Biochemist: The target is a VapC family toxin from Acidobacteriota, and the site mixes greasy helix surfaces with charged loops. How does a nanobody cover the one while satisfying the other?

Target: MSILLDTHVFIWAIGGENRLSKTARTLLEDPDEIIFLSAASSWEIAIKWSKGALDLPGNPGTFIPEAIAAARISKLSITIRDSCYVADLPFHHKDPFDRLLIAQAQANDLRIFTNDRSFKKYDVDVFWV

Starting nanobody: QVQLQESGGGLVQAGGSLRLSCAASGTTVNLNDMGWYRQAPGKERELVAGILFRSITSYADSVKSRFTISRDNAKNTVYLQMNSLKPEDTAVYYCAAYGMDGGIMLYWGQGTQVTVSS

Predicted starting complex, target first:
């Protein structure tokens, strides 16, 4: 089952956050694992950077594509089907980026890597990082 | 705050070897996303070798097969083994690493001089 990163887990993995568990690091560093970053996450990062709420080494339009290519992280585009599928989710929380990640994980049979307990309320495979 | 210290530079004859070290300190150091860069006088800084997230190594074409990047996680140190050195390898060598500081930040060391005499 391929991995879908939640937004903060992507930041932690690239930035070297020491709060990731040893098990999570081992899985994320395994070259045989297929790891996705959703366009929903790049969108959220861009918003936070533009507000000064998240620092990056440069503009996200340059940084994110280069970082995912270098780390061999796969791109996951948002389709119209994905965005509409959010309507079928139970309403456990309000974060539109998280809800879109959940919809994509269900549609693509992906395991979400996260430290956010809200994801556990949905019918999705969650790996606690 | 991340701090990087390079060492191991010096003067060496062509065909010789050097081993550079980059010791990292700080609470948010990611040794999987470190790189070695070099800058010769009057030239732009260029990537020499990187050890990337997921244990991916990369090398500039000019150093491939001669240079090897490696790490020792117990010492928070990344190494650049430079073999079969050429006068063209003469430059200041810098290490760089990502770290966490309100997001992702790029940190640079102070540089170490490598001089290869013919």
């Amino acid at each position: 089952m391929s991995i879908l990163l939640d937004t903060h887990v992507f930041i932690w993995a690239i930035g070297g956050e020491n709060r990731l568990s040893k098990t999570a690091r081992t899985l994320l560093e395994d070259p045989d694992e297929i790891i996705f970053l959703s366009a929903a996450s790049s969108w959220e990062i861009a918003i936070k950077w533009s507000k000064g709420a998240l620092d990056l080494p440069g503009n996200p339009g340059t940084f994110i594509p280069e970082a995912i290519a270098a780390a061999r992280i796969s791109k996951l585009s948002i389709t119209i089907r994905d965005s509409c599928y959010v309507a079928d989710l139970p309403f456990h929380h309000k974060d539109p980026f998280d809800r879109l990640l959940i919809a994509q994980a269900q549609a693509n049979d992906l395991r979400i890597f996260t430290n956010d307990r809200s994801f556990k309320k949905y019918d999705v495979d969650v790996f606690w990082v | 705050q991340v701090q990087l210290q390079e060492s191991g530079g010096g003067l060496v004859q062509a065909g010789g070897s050097l081993r550079l070290s980059c010791a990292a300190s700080g609470t948010t150091v990611n040794l999987n996303d470190m790189g070695w860069y070099r800058q010769a006088p009057g030239k732009e800084r260029e990537l020499v070798a990187g050890i990337l997230f997921r244990s991916i190594t990369s090398y500039a074409d000019s150093v491939k097969s001669r240079f090897t990047i490696s790490r020792d996680n117990a010492k928070n140190t990344v190494y650049l083994q430079m073999n079969s050195l050429k006068p063209e390898d003469t430059a200041v060598y810098y290490c760089a690493a990502y770290g966490m500081d309100g997001g992702i930040m790029l940190y640079w060391g102070q540089g170490t001089q490598v001089t290869v005499s013919s």

Structural biologist: All structures and binding effects here are computed, so they may be mistaken. Numbering runs sequentially along each chain, without an antibody scheme. Swapped residues are always the nanobody's, and their contact partners the target's. Each design is compared with the best so far, the incumbent.

Biochemist: What about tyrosine in place of Phe53 and asparagine in place of Gly103?

Structural biologist: Phe53, in CDR2, rests against Ala13, Leu28, Glu29 and Ala71, while Gly103, in CDR3, grazes Leu54 and Asp55. The pair is expected to hurt badly. No reliable pose emerges, so contacts cannot explain why.

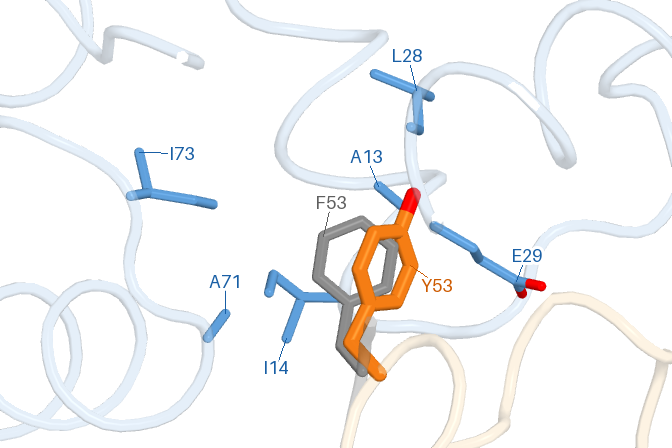
Tyrosine in place of Phe53, overlaid on the earlier pose near Ala13, Leu28 and Ala71, with old side chain gray, new orange and target residues blue. These views use one predicted model apiece and draw its polar contacts as dashes; the description keeps to bonds found in a majority of the models.

Biochemist: And leucine in place of Asp33, with arginine in place of Met105?

Structural biologist: Asp33, in CDR1, has no stable partner, and Met105 only brushes Asp55. Together they are computed to be favorable, giving a new incumbent. Leu33 lies against Ile14 and Ala70, while Arg105 finds no lasting contact. Trading a charge for hydrocarbon plausibly suits that nonpolar patch, though neither swap is isolated.

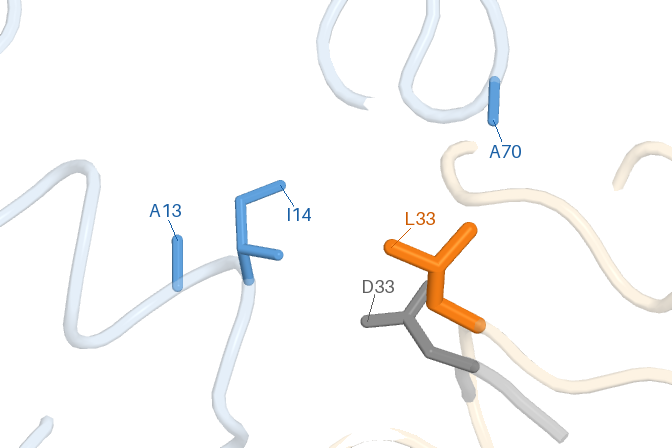
Leucine in place of Asp33, beside target Ile14 and Ala70.

Biochemist: Suppose isoleucine replaces Phe53, aspartates replace Ser55 and Gly99, and phenylalanine replaces Leu106.

Structural biologist: Phe53 covers Ala13 and Ala71, Ser55 is unengaged, Gly99 skims Gly15, and Leu106 meets Pro57. This set is computed to be very unfavorable. Without a dependable pose, the cause stays open.

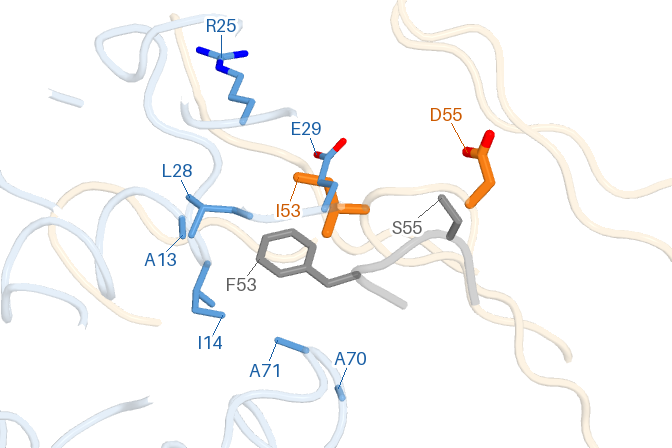
Isoleucine and aspartate in place of Phe53 and Ser55, overlaid near target Ala13, Glu29 and Ala71.

Biochemist: Methionine in place of Asn30?

Structural biologist: Asn30 hydrogen-bonds to the backbone of Ala13 and Ile14 and touches Gly16. The swap is expected to make little difference, so the incumbent stays. Met30 lies on Arg25 and Glu29, and the binder's Thr28 gains a backbone bond to Gly16, perhaps offsetting the loss.

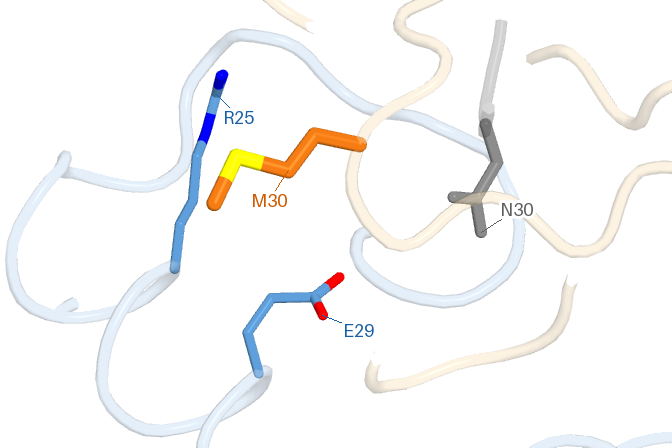
Methionine in place of Asn30, by target Arg25 and Glu29.

Biochemist: Lysine in place of Met100?

Structural biologist: Met100 nestles against Ile11, Trp12, Gly15 and Glu17, with a backbone bond to Gly15. Lysine is expected to hurt greatly. It hardly reaches Asn18, the pose moves, and the binder's Tyr98 loses Ile14, Pro57 and Phe63. This partly greasy spot probably cannot accommodate a charged tip.

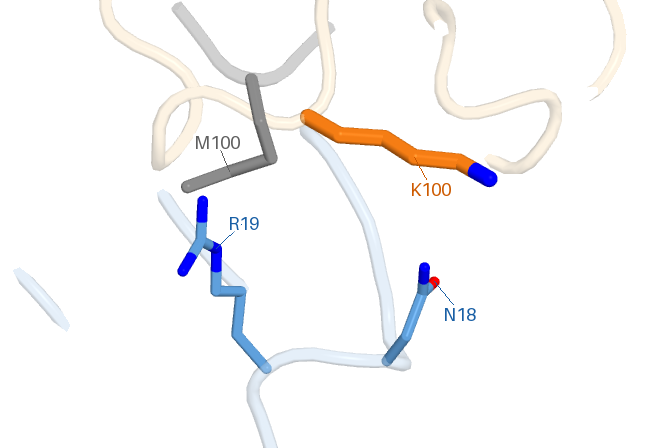
Lysine in place of Met100, near target Asn18 and Arg19.

Biochemist: How about proline in place of Gly99 and valine in place of Ile104?

Structural biologist: Gly99 skims Gly15. Ile104 sits among Ile11, Ile14, Pro57 and Phe63, bonding backbone to backbone with Asp55. The result is computed to be strongly unfavorable, with no trustworthy pose. Proline may distort the loop, or valine underfill the pocket.

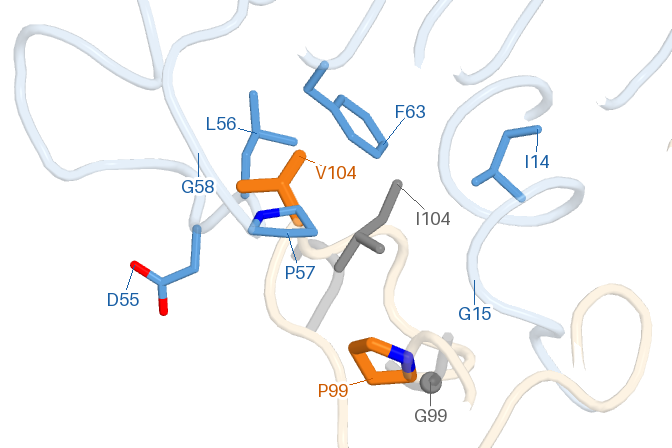
Valine and proline in place of Ile104 and Gly99, overlaid near target Ile14, Gly15 and Phe63.

Biochemist: Glutamate in place of Tyr98, with asparagine in place of Ile104?

Structural biologist: Both original residues cover Ile14, Pro57 and Phe63. Expect these swaps to hurt severely. The model settles on no pose, possibly because burying polar groups there costs hydration without supplying partners.

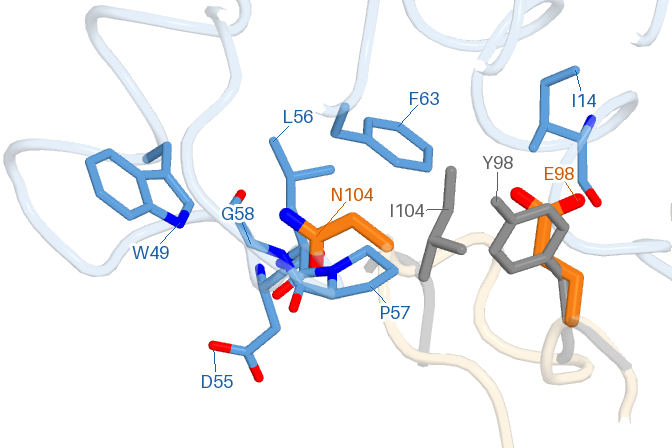
Asparagine and glutamate in place of Ile104 and Tyr98, overlaid near target Ile14, Pro57 and Phe63.

Biochemist: Arginine in place of Leu33, plus phenylalanine in place of Gly103?

Structural biologist: Leu33 touches Ile14 and Ala70, and Gly103 grazes Leu54 and Asp55. The combination is computed to be unfavorable. In a shifted pose, Phe103 meets Asp55 and Arg33 keeps Ala70 but loses Ile14. That lost nonpolar contact may contribute.

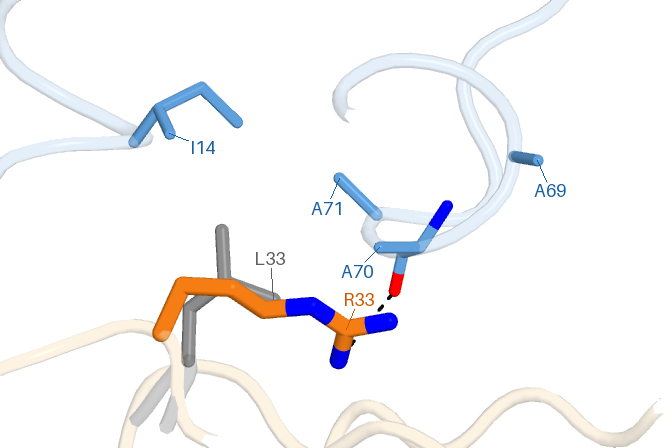
Arginine in place of Leu33, near target Ile14 and Ala70.

Biochemist: Take glutamate in place of Ile56, lysine for Tyr98, alanine for Gly99 and arginine for Ile104.

Structural biologist: Ile56 leans on Arg72, Gly99 skims Gly15, and Tyr98 and Ile104 share the patch around Phe63. These are expected to hurt a great deal. No credible pose results, and charges on that hydrophobic patch are a likely cause.

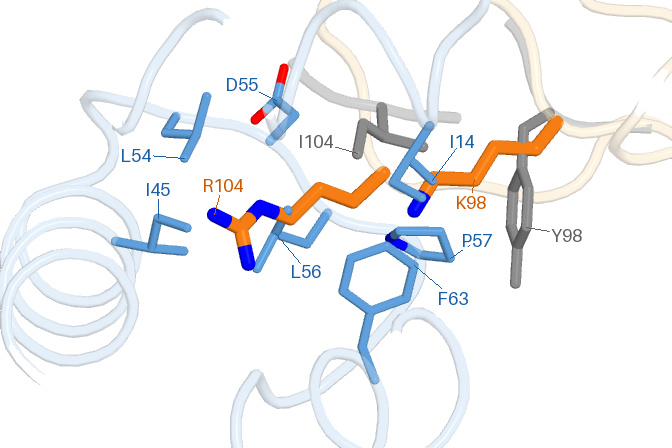
Arginine and lysine in place of Ile104 and Tyr98, overlaid near target Ile14, Pro57 and Phe63.

Biochemist: Threonine in place of Asn30, valine for Phe53, and aspartates for Gly99 and Gly102?

Structural biologist: Asn30 bonds to Ala13 and Ile14, Phe53 covers Ala13 and Ala71, Gly99 skims Gly15, and Gly102 shares a backbone bond with Asp55. The design is computed to be highly unfavorable. Its placement is uncertain, though Asp102 might repel the target's Asp55.

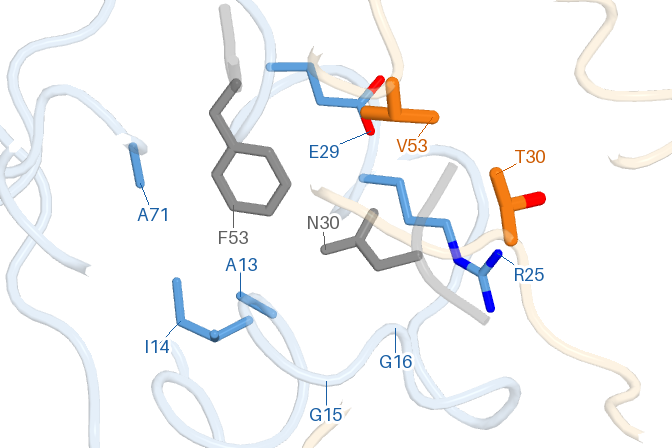
Valine and threonine in place of Phe53 and Asn30, overlaid near target Ala13, Ile14 and Ala71.

Biochemist: Tyrosines in place of Asn30 and Gly99, glutamine for Tyr98, and lysine for Gly103?

Structural biologist: Asn30 holds the backbone of Ala13 and Ile14, Tyr98 covers Ile14, Pro57 and Phe63, and the glycines lightly touch Gly15, Leu54 and Asp55. This is expected to hurt heavily. No convincing pose appears, and losing the Tyr98 ring is only one suspect.

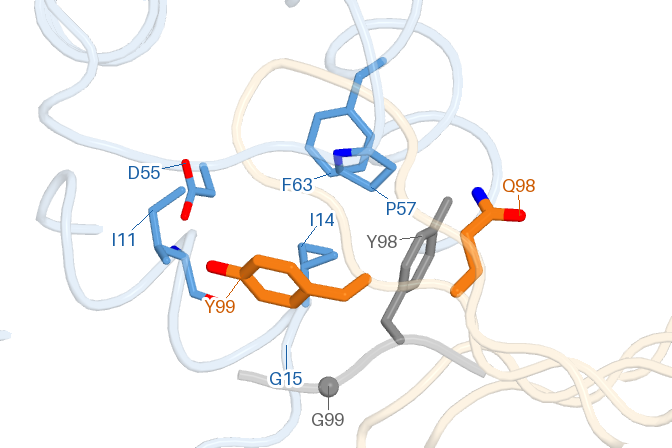
Glutamine and tyrosine in place of Tyr98 and Gly99, overlaid near target Ile14, Gly15 and Phe63.

Biochemist: Leucine in place of Ile104?

Structural biologist: Ile104 fills the space between Ile11, Ile14, Pro57 and Phe63. Its isomer is expected to help greatly, and this design becomes the incumbent. Leu104 gives up Ile11, gains Leu56 and keeps the Asp55 backbone bond. The pose shifts, bringing the binder's Leu33 onto Ala67 and Ala71, and its framework Leu47 onto Ala69. Branching farther from the backbone probably lets the nanobody seat better.

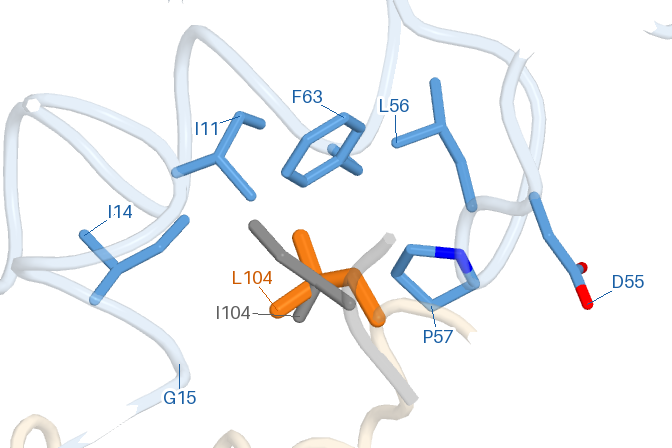
Leucine in place of Ile104, among target Ile14, Leu56, Pro57 and Phe63.

Biochemist: Glycine in place of Leu52, lysine for Tyr98, and asparagines for Gly102 and Gly103?

Structural biologist: Leu52 touches Ala71, Tyr98 covers Ile14, Phe63 and Ala67, and both glycines brush Asp55. The set is computed to be sharply unfavorable, leaving no reliable pose. Stripping away nonpolar packing may be responsible.

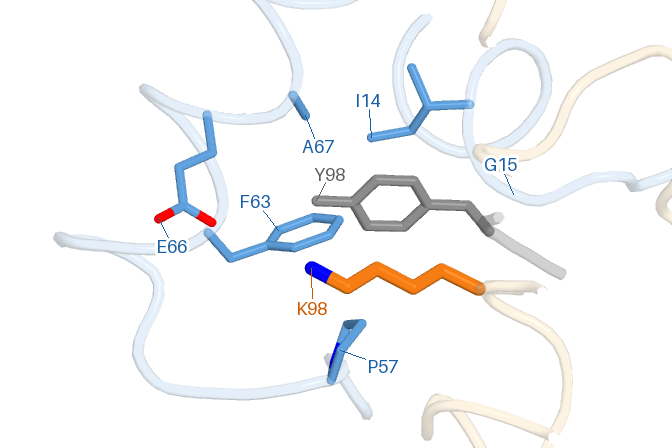
Lysine in place of Tyr98, near target Ile14, Phe63 and Ala67.

Biochemist: Asparagine in place of Leu31?

Structural biologist: Leu31 has no regular partner. The swap is computed to be about neutral, and the incumbent stands. Asn31 reaches Arg25, but hydrogen bonds to Ala13 and Gly15 disappear elsewhere, perhaps cancelling the gain.

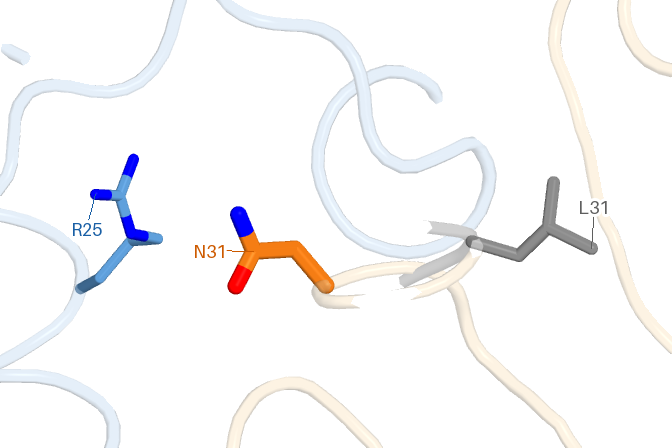
Asparagine in place of Leu31, beside target Arg25.

Biochemist: And that same swap with glycine in place of Phe53, arginine for Ile56 and leucine for Gly99?

Structural biologist: Leu31 is free, Phe53 now touches Ala13, Leu20, Arg25, Leu28 and Glu29, Ile56 meets Glu29 and Arg72, and Gly99 skims Gly15. The group is expected to help, and all its swaps carry forward. Asn31 meets Arg25, while Gly53 and Leu99 make little contact. Arg56 lies along Ile35 and hydrogen-bonds to the backbone of Glu29, Asp30, Glu33, Ala71 and Arg72. That network plausibly outweighs the nearby positive charge of Arg72, although arginine's share is not isolated.

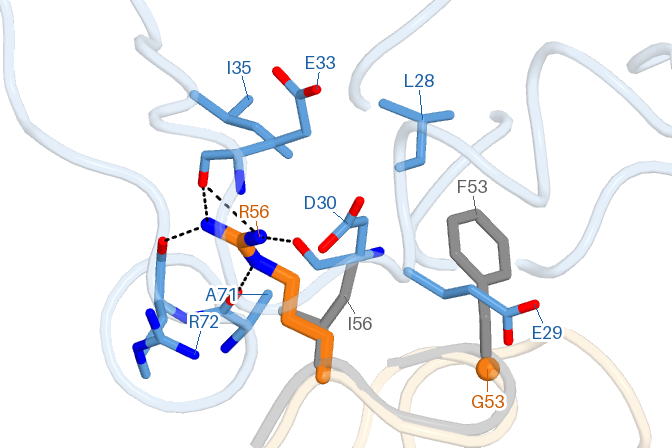
Arginine and glycine in place of Ile56 and Phe53, near target Glu29, Asp30, Glu33 and Arg72.

Biochemist: Asparagine in place of Gly53 and tyrosine in place of Arg56?

Structural biologist: Gly53 brushes Glu29, and Arg56 holds that backbone network. The pair is computed to be unfavorable. Asn53 bonds to Arg25 and Tyr56 still packs, but of position 56's hydrogen bonds only that to Arg72 survives. A single hydroxyl probably cannot replace arginine's several donors.

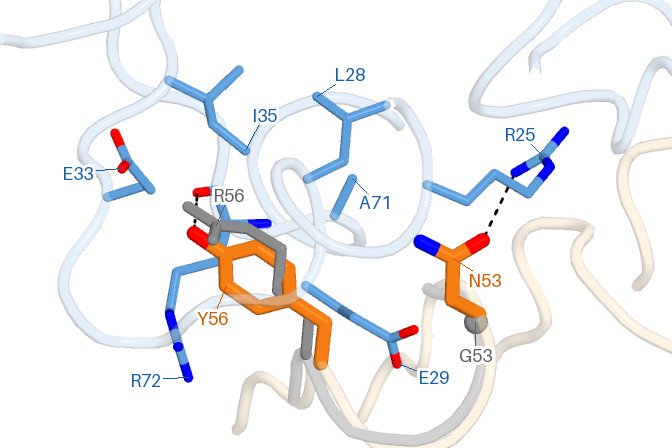
Tyrosine and asparagine in place of Arg56 and Gly53, near target Arg25, Glu29 and Arg72.

Biochemist: Isoleucines in place of Asn31, Arg56 and Leu104, with glutamate for Arg54?

Structural biologist: Asn31 touches Arg25, Arg56 grips the backbone, Leu104 fills its pocket, and Arg54 forms a salt bridge with Glu29. These swaps are expected to hurt substantially. Ile104 keeps the same partners, but Ile31 loses contact, Ile56 only packs, and Glu54 scarcely meets Glu29. The lost polar bonds likely contribute.

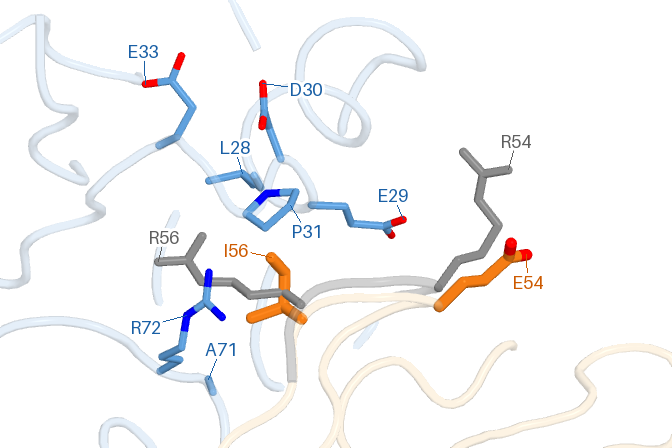
Isoleucine and glutamate in place of Arg56 and Arg54, near target Glu29, Asp30 and Arg72.

Biochemist: Which design is best overall?

Structural biologist: The one carrying Asn31, Leu33, Gly53, Arg56, Leu99, Leu104 and Arg105. It is predicted to bind far better than the start, with a confidently modelled interface.

Final nanobody: QVQLQESGGGLVQAGGSLRLSCAASGTTVNNNLMGWYRQAPGKERELVAGILGRSRTSYADSVKSRFTISRDNAKNTVYLQMNSLKPEDTAVYYCAAYLMDGGLRLYWGQGTQVTVSS

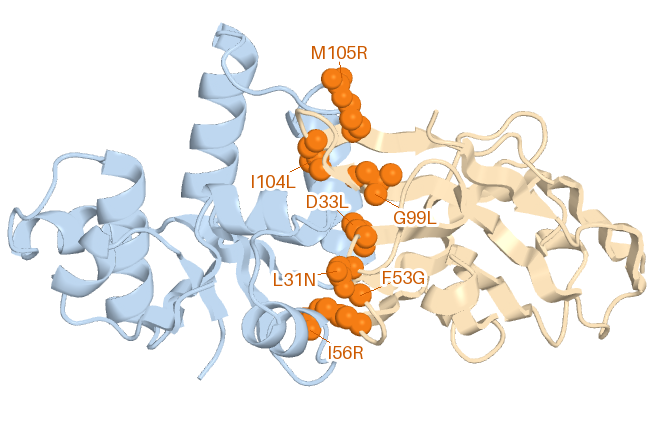
The final complex, target pale blue and binder pale orange, with changed side chains as orange spheres.

Biochemist: So what does this target want?

Structural biologist: The predictions favor hydrophobic cover around its Ile11, Ile14, Pro57 and Phe63, supplied by the binder's Tyr98, Met100 and Leu104, with leucine preferred to isoleucine at 104. The binder's Leu33 extends that cover over Ala67, Ala70 and Ala71. At the polar rim, they favor arginines: Arg56 donating to the target's backbone, Arg54 pairing with Glu29, and Arg105 now pairing with Asp55. They argue against lysine at binder position 100 and, less directly because those swaps come in groups, against polar or charged replacements at 33, 98 and 104 or giving up the arginines at 54 and 56.